# Side-chain swaps in a minibinder against a DUF2383 protein

The target was the DUF2383 domain-containing protein of *Marinagarivorans cellulosilyticus*.

Target sequence: MNTTAAAPLKSLVQTLNDSIEFYRTAAQKAENESYRQAFKEMGDTHVLAKAYLQPYLVMQTGAAEEGHTFGGALHHRYIEMQDSTNLDHDRTLLRQLSEVEDITLNMMEVTAAVSKNAMVAMVIKGLMPQMKKCRERVLGLTQINDIAC

Starting binder: MEEIEKKIEEMMERAQSLPPKAFRALQSFTGGGDSSGSIEKILEEYDEFLKELSELVKELKKIEKEEEQ

Folding the sequences together gives this model.
């Protein structure tokens, strides 16, 4: 029961703008070198998803979503909180990225389901495998980090 | 009118090829240094593409409005 029939491609692109910035920041802050590379690669995947979707937003509204949008207030609160007090950087980054991935995939699924434009839905569905691999990668890194021995 | 719609169709076909090219450029970007010059060119090309598409879409909407009187 969802009033998001008009919660459209713009919100998804804004979410991607937020997640791209989160991954960029996480890559700079990660202490583990392999995590830094993984976060950059996953951020690049989000950039790819945004790039496929922007032309359809232009078709819809006449303009690209150019704004640096920090519309994800939860996203910014996590970064701010991490900078001020967190001593377990890499574990905290992985947990936050898991939340970012869940939010992003949920927005993609919702947008595809409510989109009135079948082409947008098809593009989102075509992107889903790559985006799901990002989530799987974060989960895999989290499991390795948690196992310790 | 028909020319504008045809141009938009061509641009949307190009849109499918630009994102993979940008993704490859971003991955090579981690190589550091001045190799970022090729990434900047690709991002600029994509930005110009989006501006051009935006102008055509606005023009089409303007023509559609004139047809409604």
């Amino acid at each position: 029961m969802n009033t998001t029939a008009a919660a459209p491609l713009k919100s998804l692109v804004q979410t991607l703008n937020d997640s791209i910035e989160f991954y960029r920041t996480a890559a700079q802050k990660a202490e583990n070198e392999s995590y830094r590379q993984a976060f950059k690669e996953m951020g690049d995947t989000h950039v790819l998803a945004k790039a496929y979707l922007q032309p359809y937003l232009v078709m819809q509204t006449g303009a690209a979503e150019e704004g640096h949008t920090f519309g994800g207030a939860l996203h910014h609160r996590y970064i701010e909180m991490q900078d001020s007090t967190n001593l377990d950087h890499d574990r905290t980054l992985l947990r936050q990225l898991s939340e970012v991935e869940d939010i992003t995939l949920n927005m993609m699924e919702v947008t595809a389901a409510v989109s009135k434009n079948a082409m947008v839905a098809m593009v989102i569905k075509g992107l889903m495998p790559q985006m799901k691999k990002c989530r799987e990668r974060v989960l895999g890194l989290t499991q390795i980090n948690d196992i310790a021995c | 009118m028909e020319e504008i719609e045809k141009k938009i169709e061509e641009m949307m076909e190009r849109a499918q090829s630009l994102p993979p090219k940008a993704f490859r450029a971003l991955q090579s970007f981690t190589g550091g240094g001045d190799s970022s010059g090729s990434i900047e060119k690709i991002l600029e090309e994509y930005d110009e593409f989006l501006k051009e598409l935006s102008e055509l879409v606005k023009e089409l909407k303007k023509i559609e409005k004139e047809e409604e009187q």

All structures and outcomes described here were computed, and none was measured.

## 1. Binder positions 19 and 27

The mutant p.Pro19Arg/p.Gln27Asn came out behind its parent, the starting binder, in the prediction. Binder Pro19, in the first helix, had rested against target Tyr52, while Gln27 had no stable partner. The mutant could not be placed reliably, leaving the cause open.

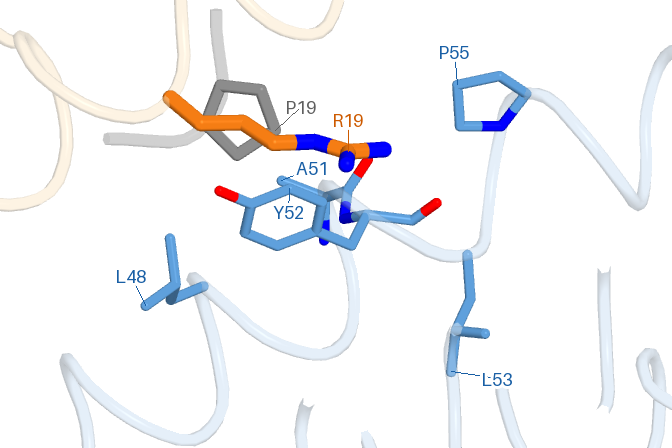
The swap p.Pro19Arg, overlaid on the parent's pose near target Ala51, Tyr52 and Pro55, with the old side chain gray, the new one orange and target residues blue. Only one of the repeated predictions is pictured each time, with dashes for its possible hydrogen bonds; the text follows the consensus of the predictions, so the two can differ.

## 2. Binder positions 12 and 20

The pair p.Met12Ile/p.Pro20Ile was predicted to be damaging. In the first helix, Met12 had lain across target Pro55, Tyr56 and Met59, and Pro20 against target Tyr52. Branched isoleucine may lack methionine's flexible reach, but no dependable model of the complex emerged to test this.

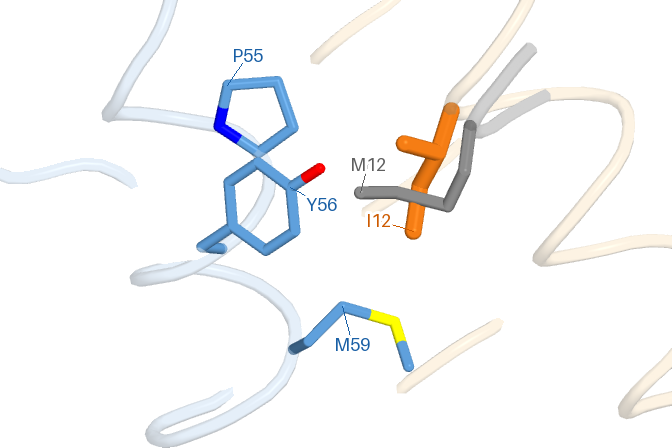
The swap p.Met12Ile beside target Pro55, Tyr56 and Met59.

## 3. Binder positions 19, 46 and 61

With p.Pro19Lys/p.Tyr46Ala/p.Lys61Leu, the prediction fell far behind the parent, and the binding position became uncertain. Besides replacing the proline at target Tyr52, the swaps removed second-helix hydrogen bonds from Tyr46 and Lys61 to the backbone of target Ala51 and Gln60, respectively. Neither alanine nor leucine has a side chain capable of such bonds.

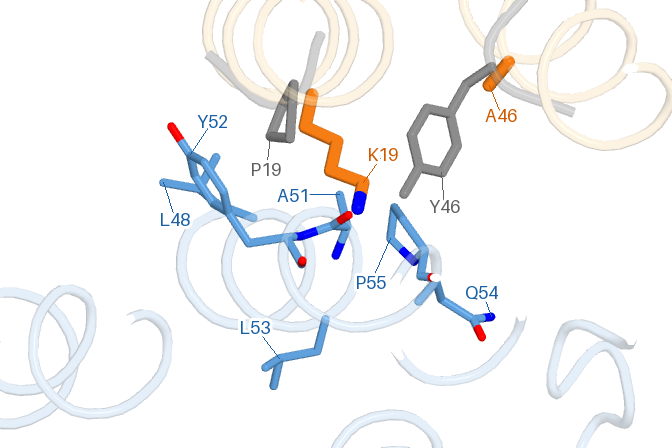
The swaps p.Pro19Lys and p.Tyr46Ala, overlaid on the parent's pose near target Ala51 and Tyr52.

## 4. Binder positions 50 and 53

The mutant p.Leu50Val/p.Leu53Phe came out behind in the prediction. These second-helix leucines had flanked target Pro55, with Leu50 also meeting target Gln54 and Leu53 target Val58. Shortening one and enlarging the other may have spoiled the fit, although the resulting pose was too uncertain to tell.

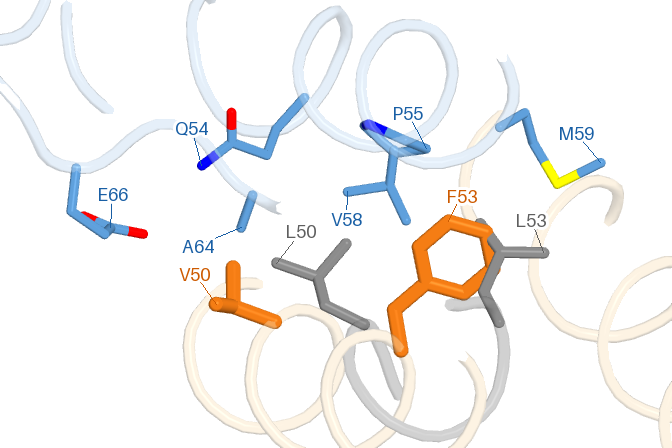
The swaps p.Leu50Val and p.Leu53Phe beside target Gln54, Pro55 and Val58.

## 5. Binder positions 23, 29 and 53

The combination p.Phe23Tyr/p.Phe29Leu/p.Leu53Pro was predicted to be severely damaging and yielded no trustworthy complex. Binder Phe23 had contacted target Leu48, whereas Phe29, in the loop, had no regular contact. Proline lacks the amide hydrogen that sustains a helix, making position 53 a plausible but unproven culprit.

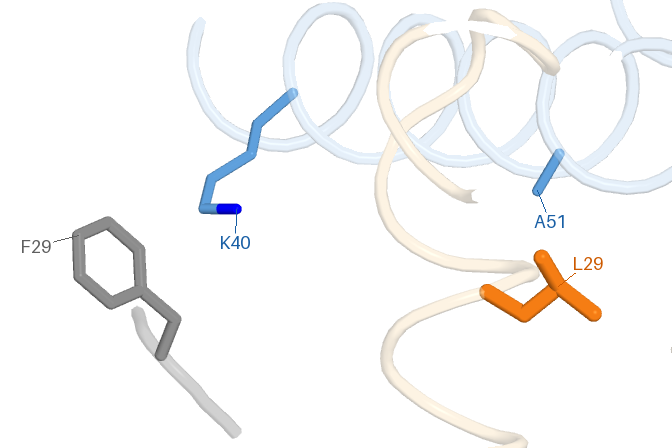
The swap p.Phe29Leu, overlaid on the parent's pose near target Lys40 and Ala51.

## 6. Binder positions 20, 30 and 35

The mutant p.Pro20Ala/p.Thr30Asn/p.Ser35Tyr was predicted to be advantageous and became the parent. In the second helix, Ser35 had made no lasting contact, but Tyr35 lay against target Glu41 and Asp44 and hydrogen-bonded to the latter. Tyrosine offers such an acidic patch both a broad ring and a hydroxyl donor.

Binder Ala20 formed a backbone hydrogen bond to target Tyr52, where proline had only packed, while loop position 30 stayed unengaged. No swap could be credited alone.

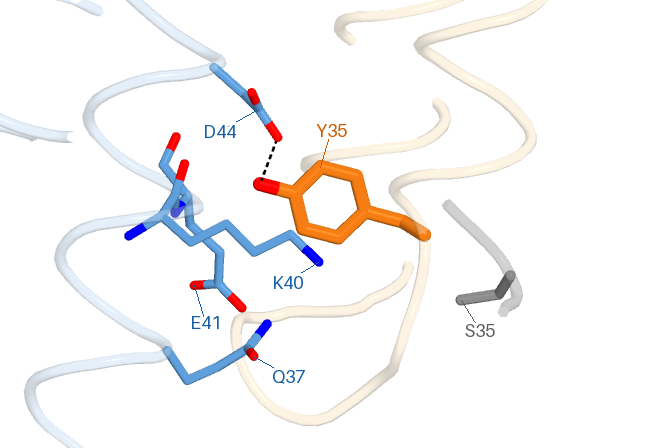
The swap p.Ser35Tyr beside target Glu41 and Asp44, with the earlier binder overlaid on the mutant's pose.

## 7. Binder positions 22 and 50

The prediction put p.Ala22Pro/p.Leu50Gln behind the new parent. Binder Pro22 kept alanine's contact with target Leu48, but Gln50 merely grazed the surface around target Gln54, where leucine had packed against Gln54 and Pro55. Either lost hydrophobic packing or a proline-strained first helix could have been responsible.

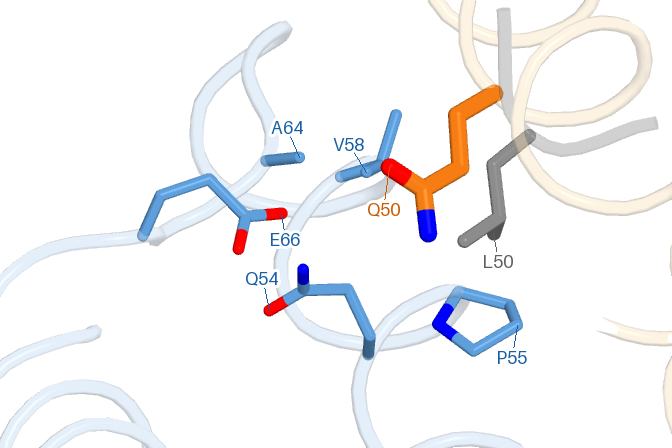
The swap p.Leu50Gln beside target Gln54, Pro55 and Val58.

## 8. Binder positions 22 and 53

The swaps p.Ala22Val/p.Leu53Phe were together predicted to be damaging. Binder Val22 still met target Leu48, and Phe53 added target Met59 to leucine's partners. However, binder Gln16 left target Tyr52, and binder Phe23 and Leu26 left target Thr45, suggesting that the extra bulk shifted the first helix.

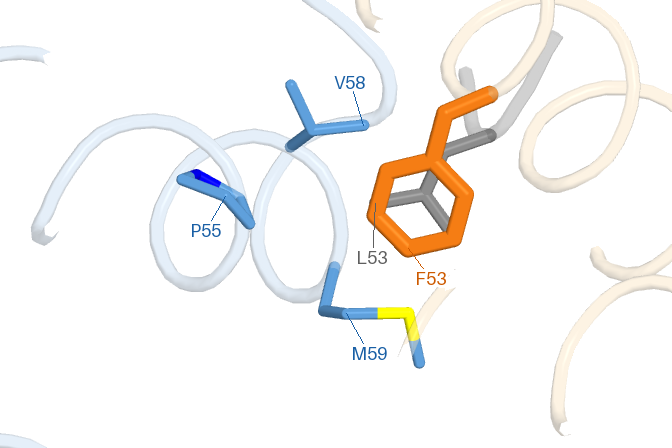
The swap p.Leu53Phe beside target Pro55, Val58 and Met59.

## 9. Binder positions 35 and 53

The mutant p.Tyr35Lys/p.Leu53Trp came out far behind in the prediction, with no reliable placement. Lysine's charge might have suited target Glu41 and Asp44, but it replaced the ring that had packed there. Tryptophan may also have been too large for leucine's place on target Pro55 and Val58.

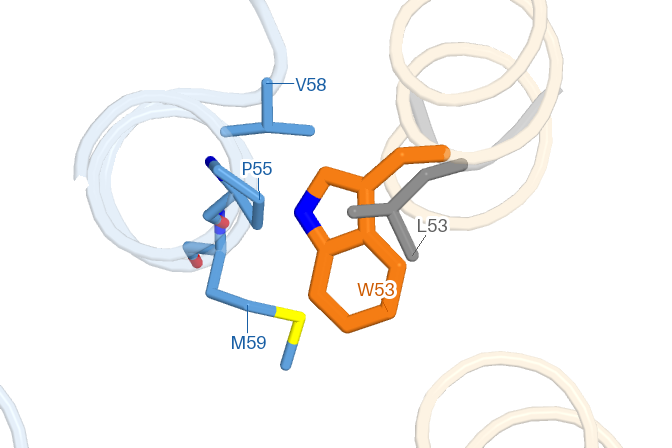
The swap p.Leu53Trp, overlaid on the parent's pose near target Pro55, Val58 and Met59.

## 10. Binder positions 53 and 57

Heavy damage was predicted for p.Leu53Asn/p.Val57Ser. The original side chains, a helical turn apart, had covered target Pro55, Val58 and Met59. Polar replacements presumably offered this nonpolar patch too little, though the modelling settled on no convincing arrangement.

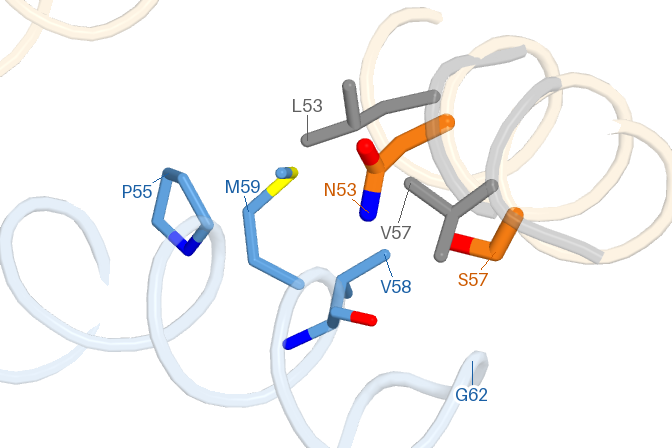
The swaps p.Leu53Asn and p.Val57Ser, overlaid on the parent's pose near target Pro55, Val58 and Met59.

## 11. Binder position 54

The single swap p.Ser54Glu came out ahead in the prediction and was carried forward. Binder Ser54 had hydrogen-bonded to the backbone of Gly62 in a target loop. The longer Glu54 packed against target Ala63 and bonded to the backbone of target Ala64, which binder Leu50 now also touched. A carboxylate readily accepts a bond from an exposed backbone amide, which probably explains the gain.

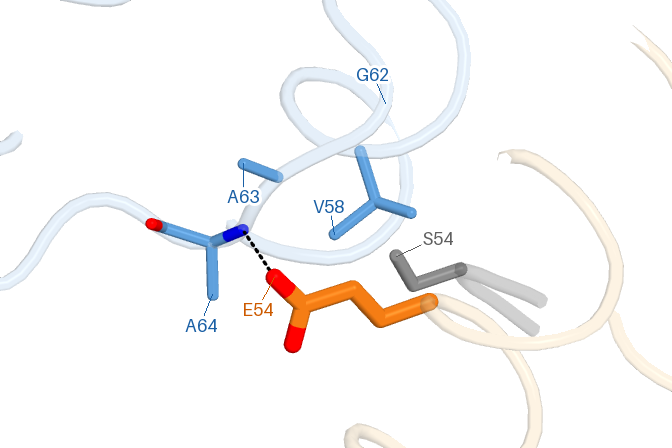
The swap p.Ser54Glu beside target Gly62, Ala63 and Ala64.

## 12. Binder position 53

On its own, p.Leu53Gln was predicted to be highly damaging. Glutamine retained the contacts with target Pro55 and Val58 and even hydrogen-bonded to the Pro55 backbone, while binder Ser36 lost its bond to target Lys40 and binder Lys58 left target Gly62. The new bond apparently did not repay the cost of burying a polar amide against nonpolar side chains.

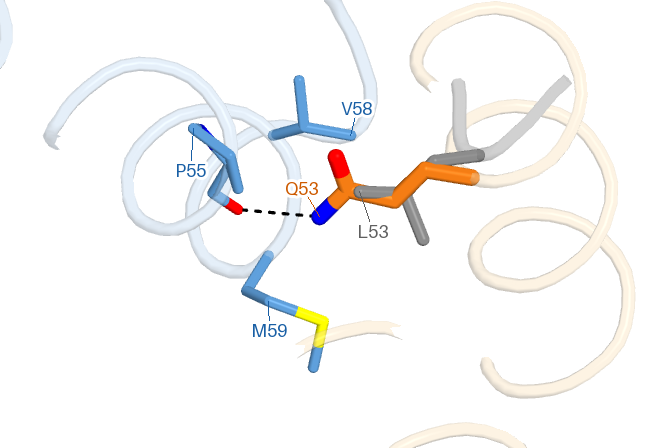
The swap p.Leu53Gln beside target Pro55, Val58 and Met59.

## 13. Binder positions 12 and 27

In the prediction, p.Met12Asn/p.Gln27Ala finished far behind the parent. Short, polar Asn12 only brushed target Met59, abandoning target Pro55 and Tyr56, and binder Ile8 also lost target Met59. Binder Gln27 had scarcely reached target Gln130, so the missing methionine seemed the likelier cause.

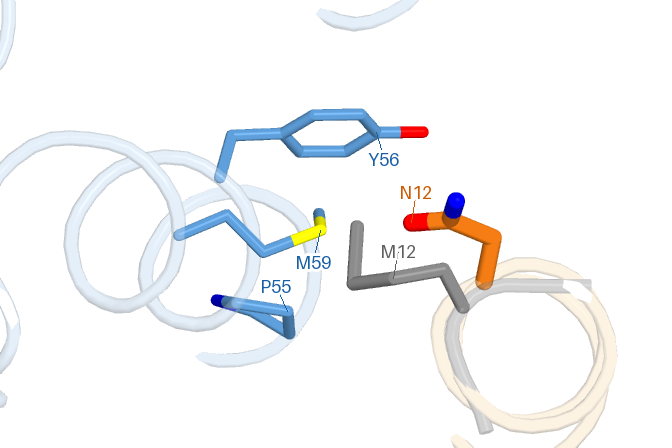
The swap p.Met12Asn beside target Pro55, Tyr56 and Met59.

## 14. Binder positions 19 and 25

The mutant p.Pro19Asn/p.Ala25Ile was predicted to be advantageous and replaced the parent. Binder Pro19 had packed against target Ala51 and Tyr52, whereas Asn19 both packed against Tyr52 and hydrogen-bonded to it, through its own backbone and to the tyrosine's. Binder Ile25 reached target Leu48, a natural hydrophobic partner that alanine had not engaged.

Binder Leu26 also gained target Leu48 as Ala22 and Phe23 released it, and binder Phe29 settled onto target Asp44 and Thr45. Either swap could have driven the improvement.

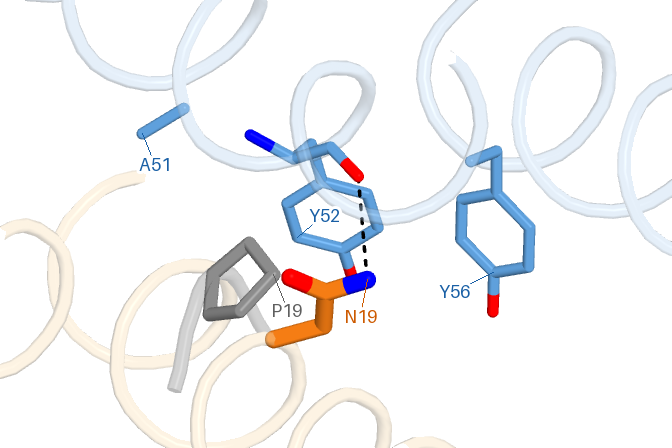
The swap p.Pro19Asn beside target Ala51, Tyr52 and Tyr56, with the earlier binder overlaid on the mutant's pose.

## 15. Binder position 25

The swap p.Ile25Asp came out far behind in the prediction. Aspartate lost isoleucine's contact with target Leu48, binder Asn19 lost its bond to the target Tyr52 backbone, and binder Phe29 left target Asp44. New hydrogen bonds elsewhere did not compensate, suggesting that a nonpolar residue here helped seat the first helix.

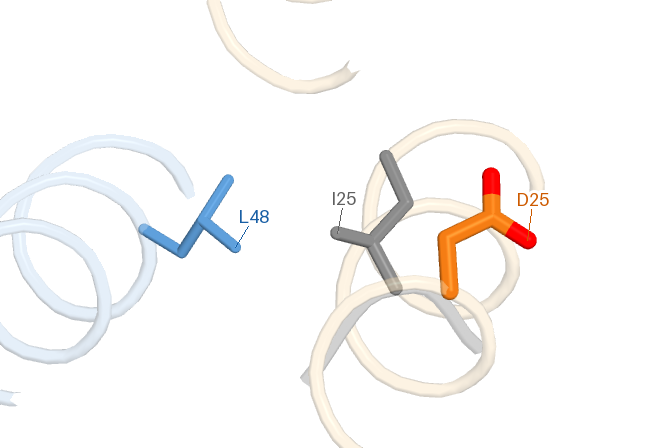
The swap p.Ile25Asp beside target Leu48.

## 16. Binder positions 34 and 46

The pair p.Asp34Tyr/p.Tyr46Asn was predicted to be severely damaging, and its docking was unresolved. Binder Asp34, in the loop, had only skimmed target Lys40, while Tyr46 had covered target Ala51. As in the third mutant, losing that ring may have mattered, but neither mutant isolated it.

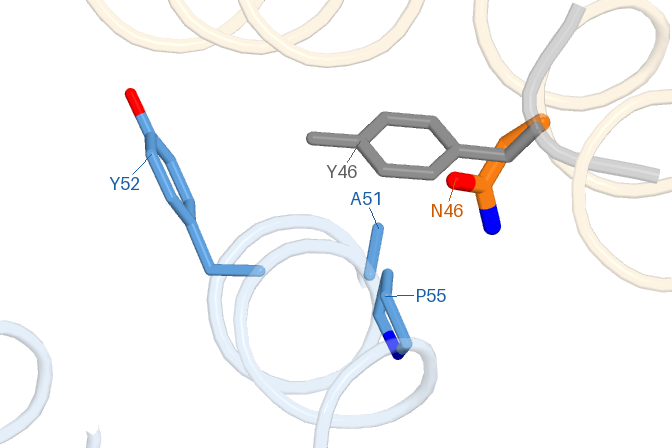
The swap p.Tyr46Asn beside target Ala51, Tyr52 and Pro55.

## 17. Binder positions 8, 43 and 50

The prediction placed p.Ile8Leu/p.Leu43Phe/p.Leu50Met far behind the parent. Binder Leu8 lost isoleucine's contact with target Met59, Phe43 stayed on target Val47, and Met50 added target Val58 to Gln54 and Pro55. Binder Ala15 and Ile25 parted from target Pro55 and Leu48, respectively. All three swaps were hydrophobic, so shape was the more probable problem.

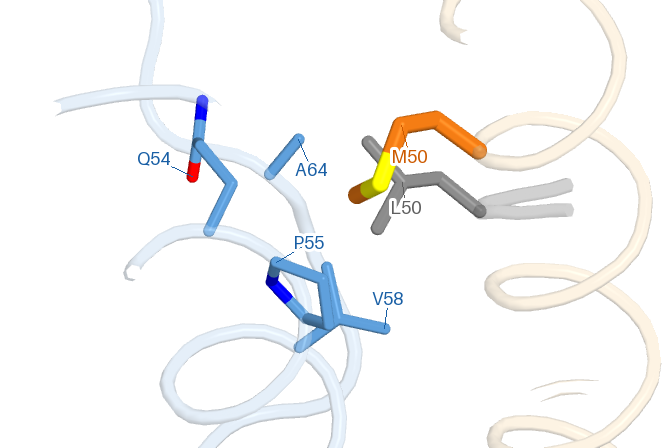
The swap p.Leu50Met beside target Gln54, Pro55 and Val58.

## 18. Binder positions 17 and 39

The mutant p.Ser17Glu/p.Ile39Leu came out ahead in the prediction and became the parent. Position 17 remained off the interface, and Leu39 met target Asp44 and Leu48 just as isoleucine had, so the swaps' own contacts did not explain the gain. Both new residues favor helices, which may have helped. Elsewhere, binder Gln16, Phe29 and Tyr35 gained packing with target Met119, Leu48 and Glu41, respectively.

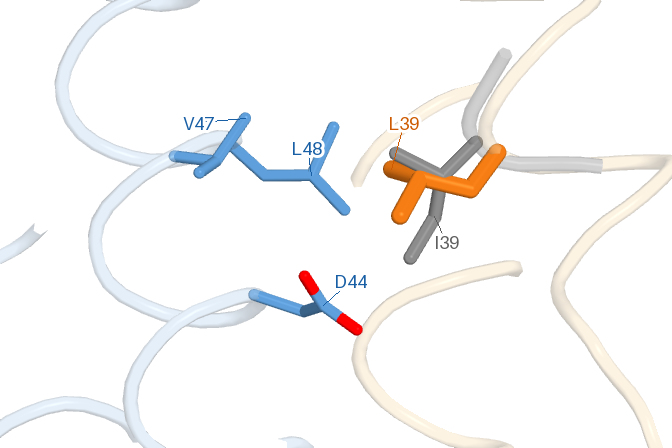
The swap p.Ile39Leu beside target Asp44, Val47 and Leu48.

## 19. Binder positions 8, 29 and 43

The combination p.Ile8Ser/p.Phe29Gln/p.Leu43Phe was predicted to be strongly damaging. Binder Ser8 hardly reached target Met59, which Met12 also lost, and Gln29 gave up the ring's packing on target Asp44, Thr45 and Leu48. Binder Phe43 still met target Val47. Reduced hydrophobic coverage at two separate sites was a plausible explanation.

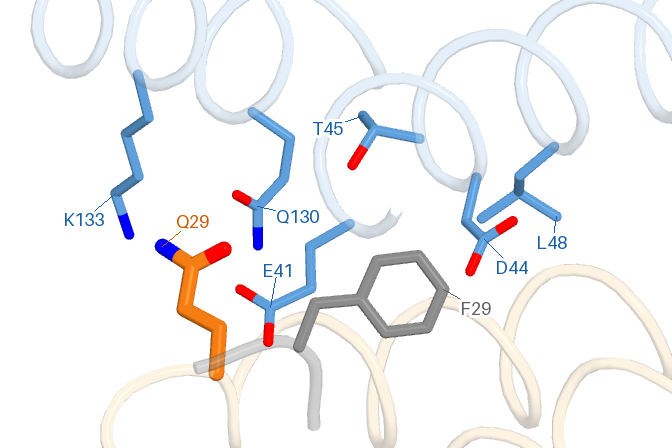
The swap p.Phe29Gln beside target Asp44, Thr45 and Leu48.

## The resulting design

The best design was the eighteenth mutant, carrying p.Ser17Glu/p.Pro19Asn/p.Pro20Ala/p.Ala25Ile/p.Thr30Asn/p.Ser35Tyr/p.Ile39Leu/p.Ser54Glu. It came out far ahead of the starting binder in the prediction, with a confidently modelled interface.

Final binder: MEEIEKKIEEMMERAQELNAKAFRILQSFNGGGDYSGSLEKILEEYDEFLKELEELVKELKKIEKEEEQ

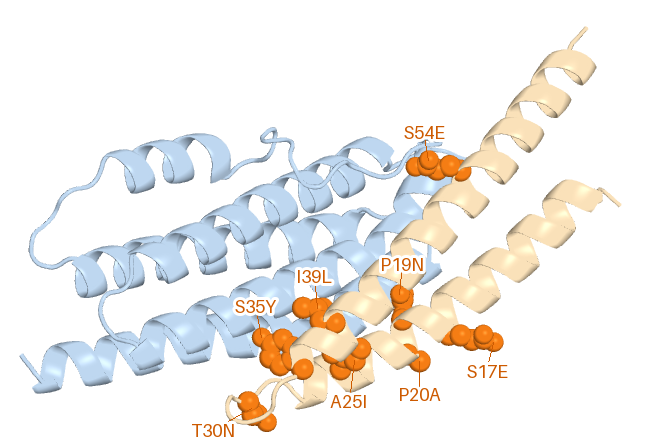
The final complex, with the target pale blue, the binder pale orange and side chains that differ from the start as orange spheres.

## What the predictions favored

The predictions favored nonpolar cover over two stretches of the target. Binder Ile8, Met12, Leu50 and Leu53 covered the patch formed by target Pro55, Tyr56, Val58 and Met59, while binder Ile25, Leu26, Phe29 and Leu39 surrounded target Leu48. Between them, binder Leu43 and Tyr46 met target Val47 and Ala51. Single swaps supported Leu53 and Ile25 most directly; the other preferences in these patches rested on combined swaps or contacts alone.

Polar groups were favored where they had a suitable partner: binder Glu54 at the backbone of target Ala64, Tyr35 at target Asp44, and Asn19 at target Tyr52. Only the glutamate's benefit was isolated.

The predictions argued against glutamine at binder position 53 and aspartate at 25. Less conclusively, they disfavored polar residues at 8, 12, 29 and 50, long basic residues at 19, loss of the ring at 35 or 46, and aromatic bulk at 43 or 53. An added contact or hydrogen bond was not enough when the surrounding hydrophobic fit suffered.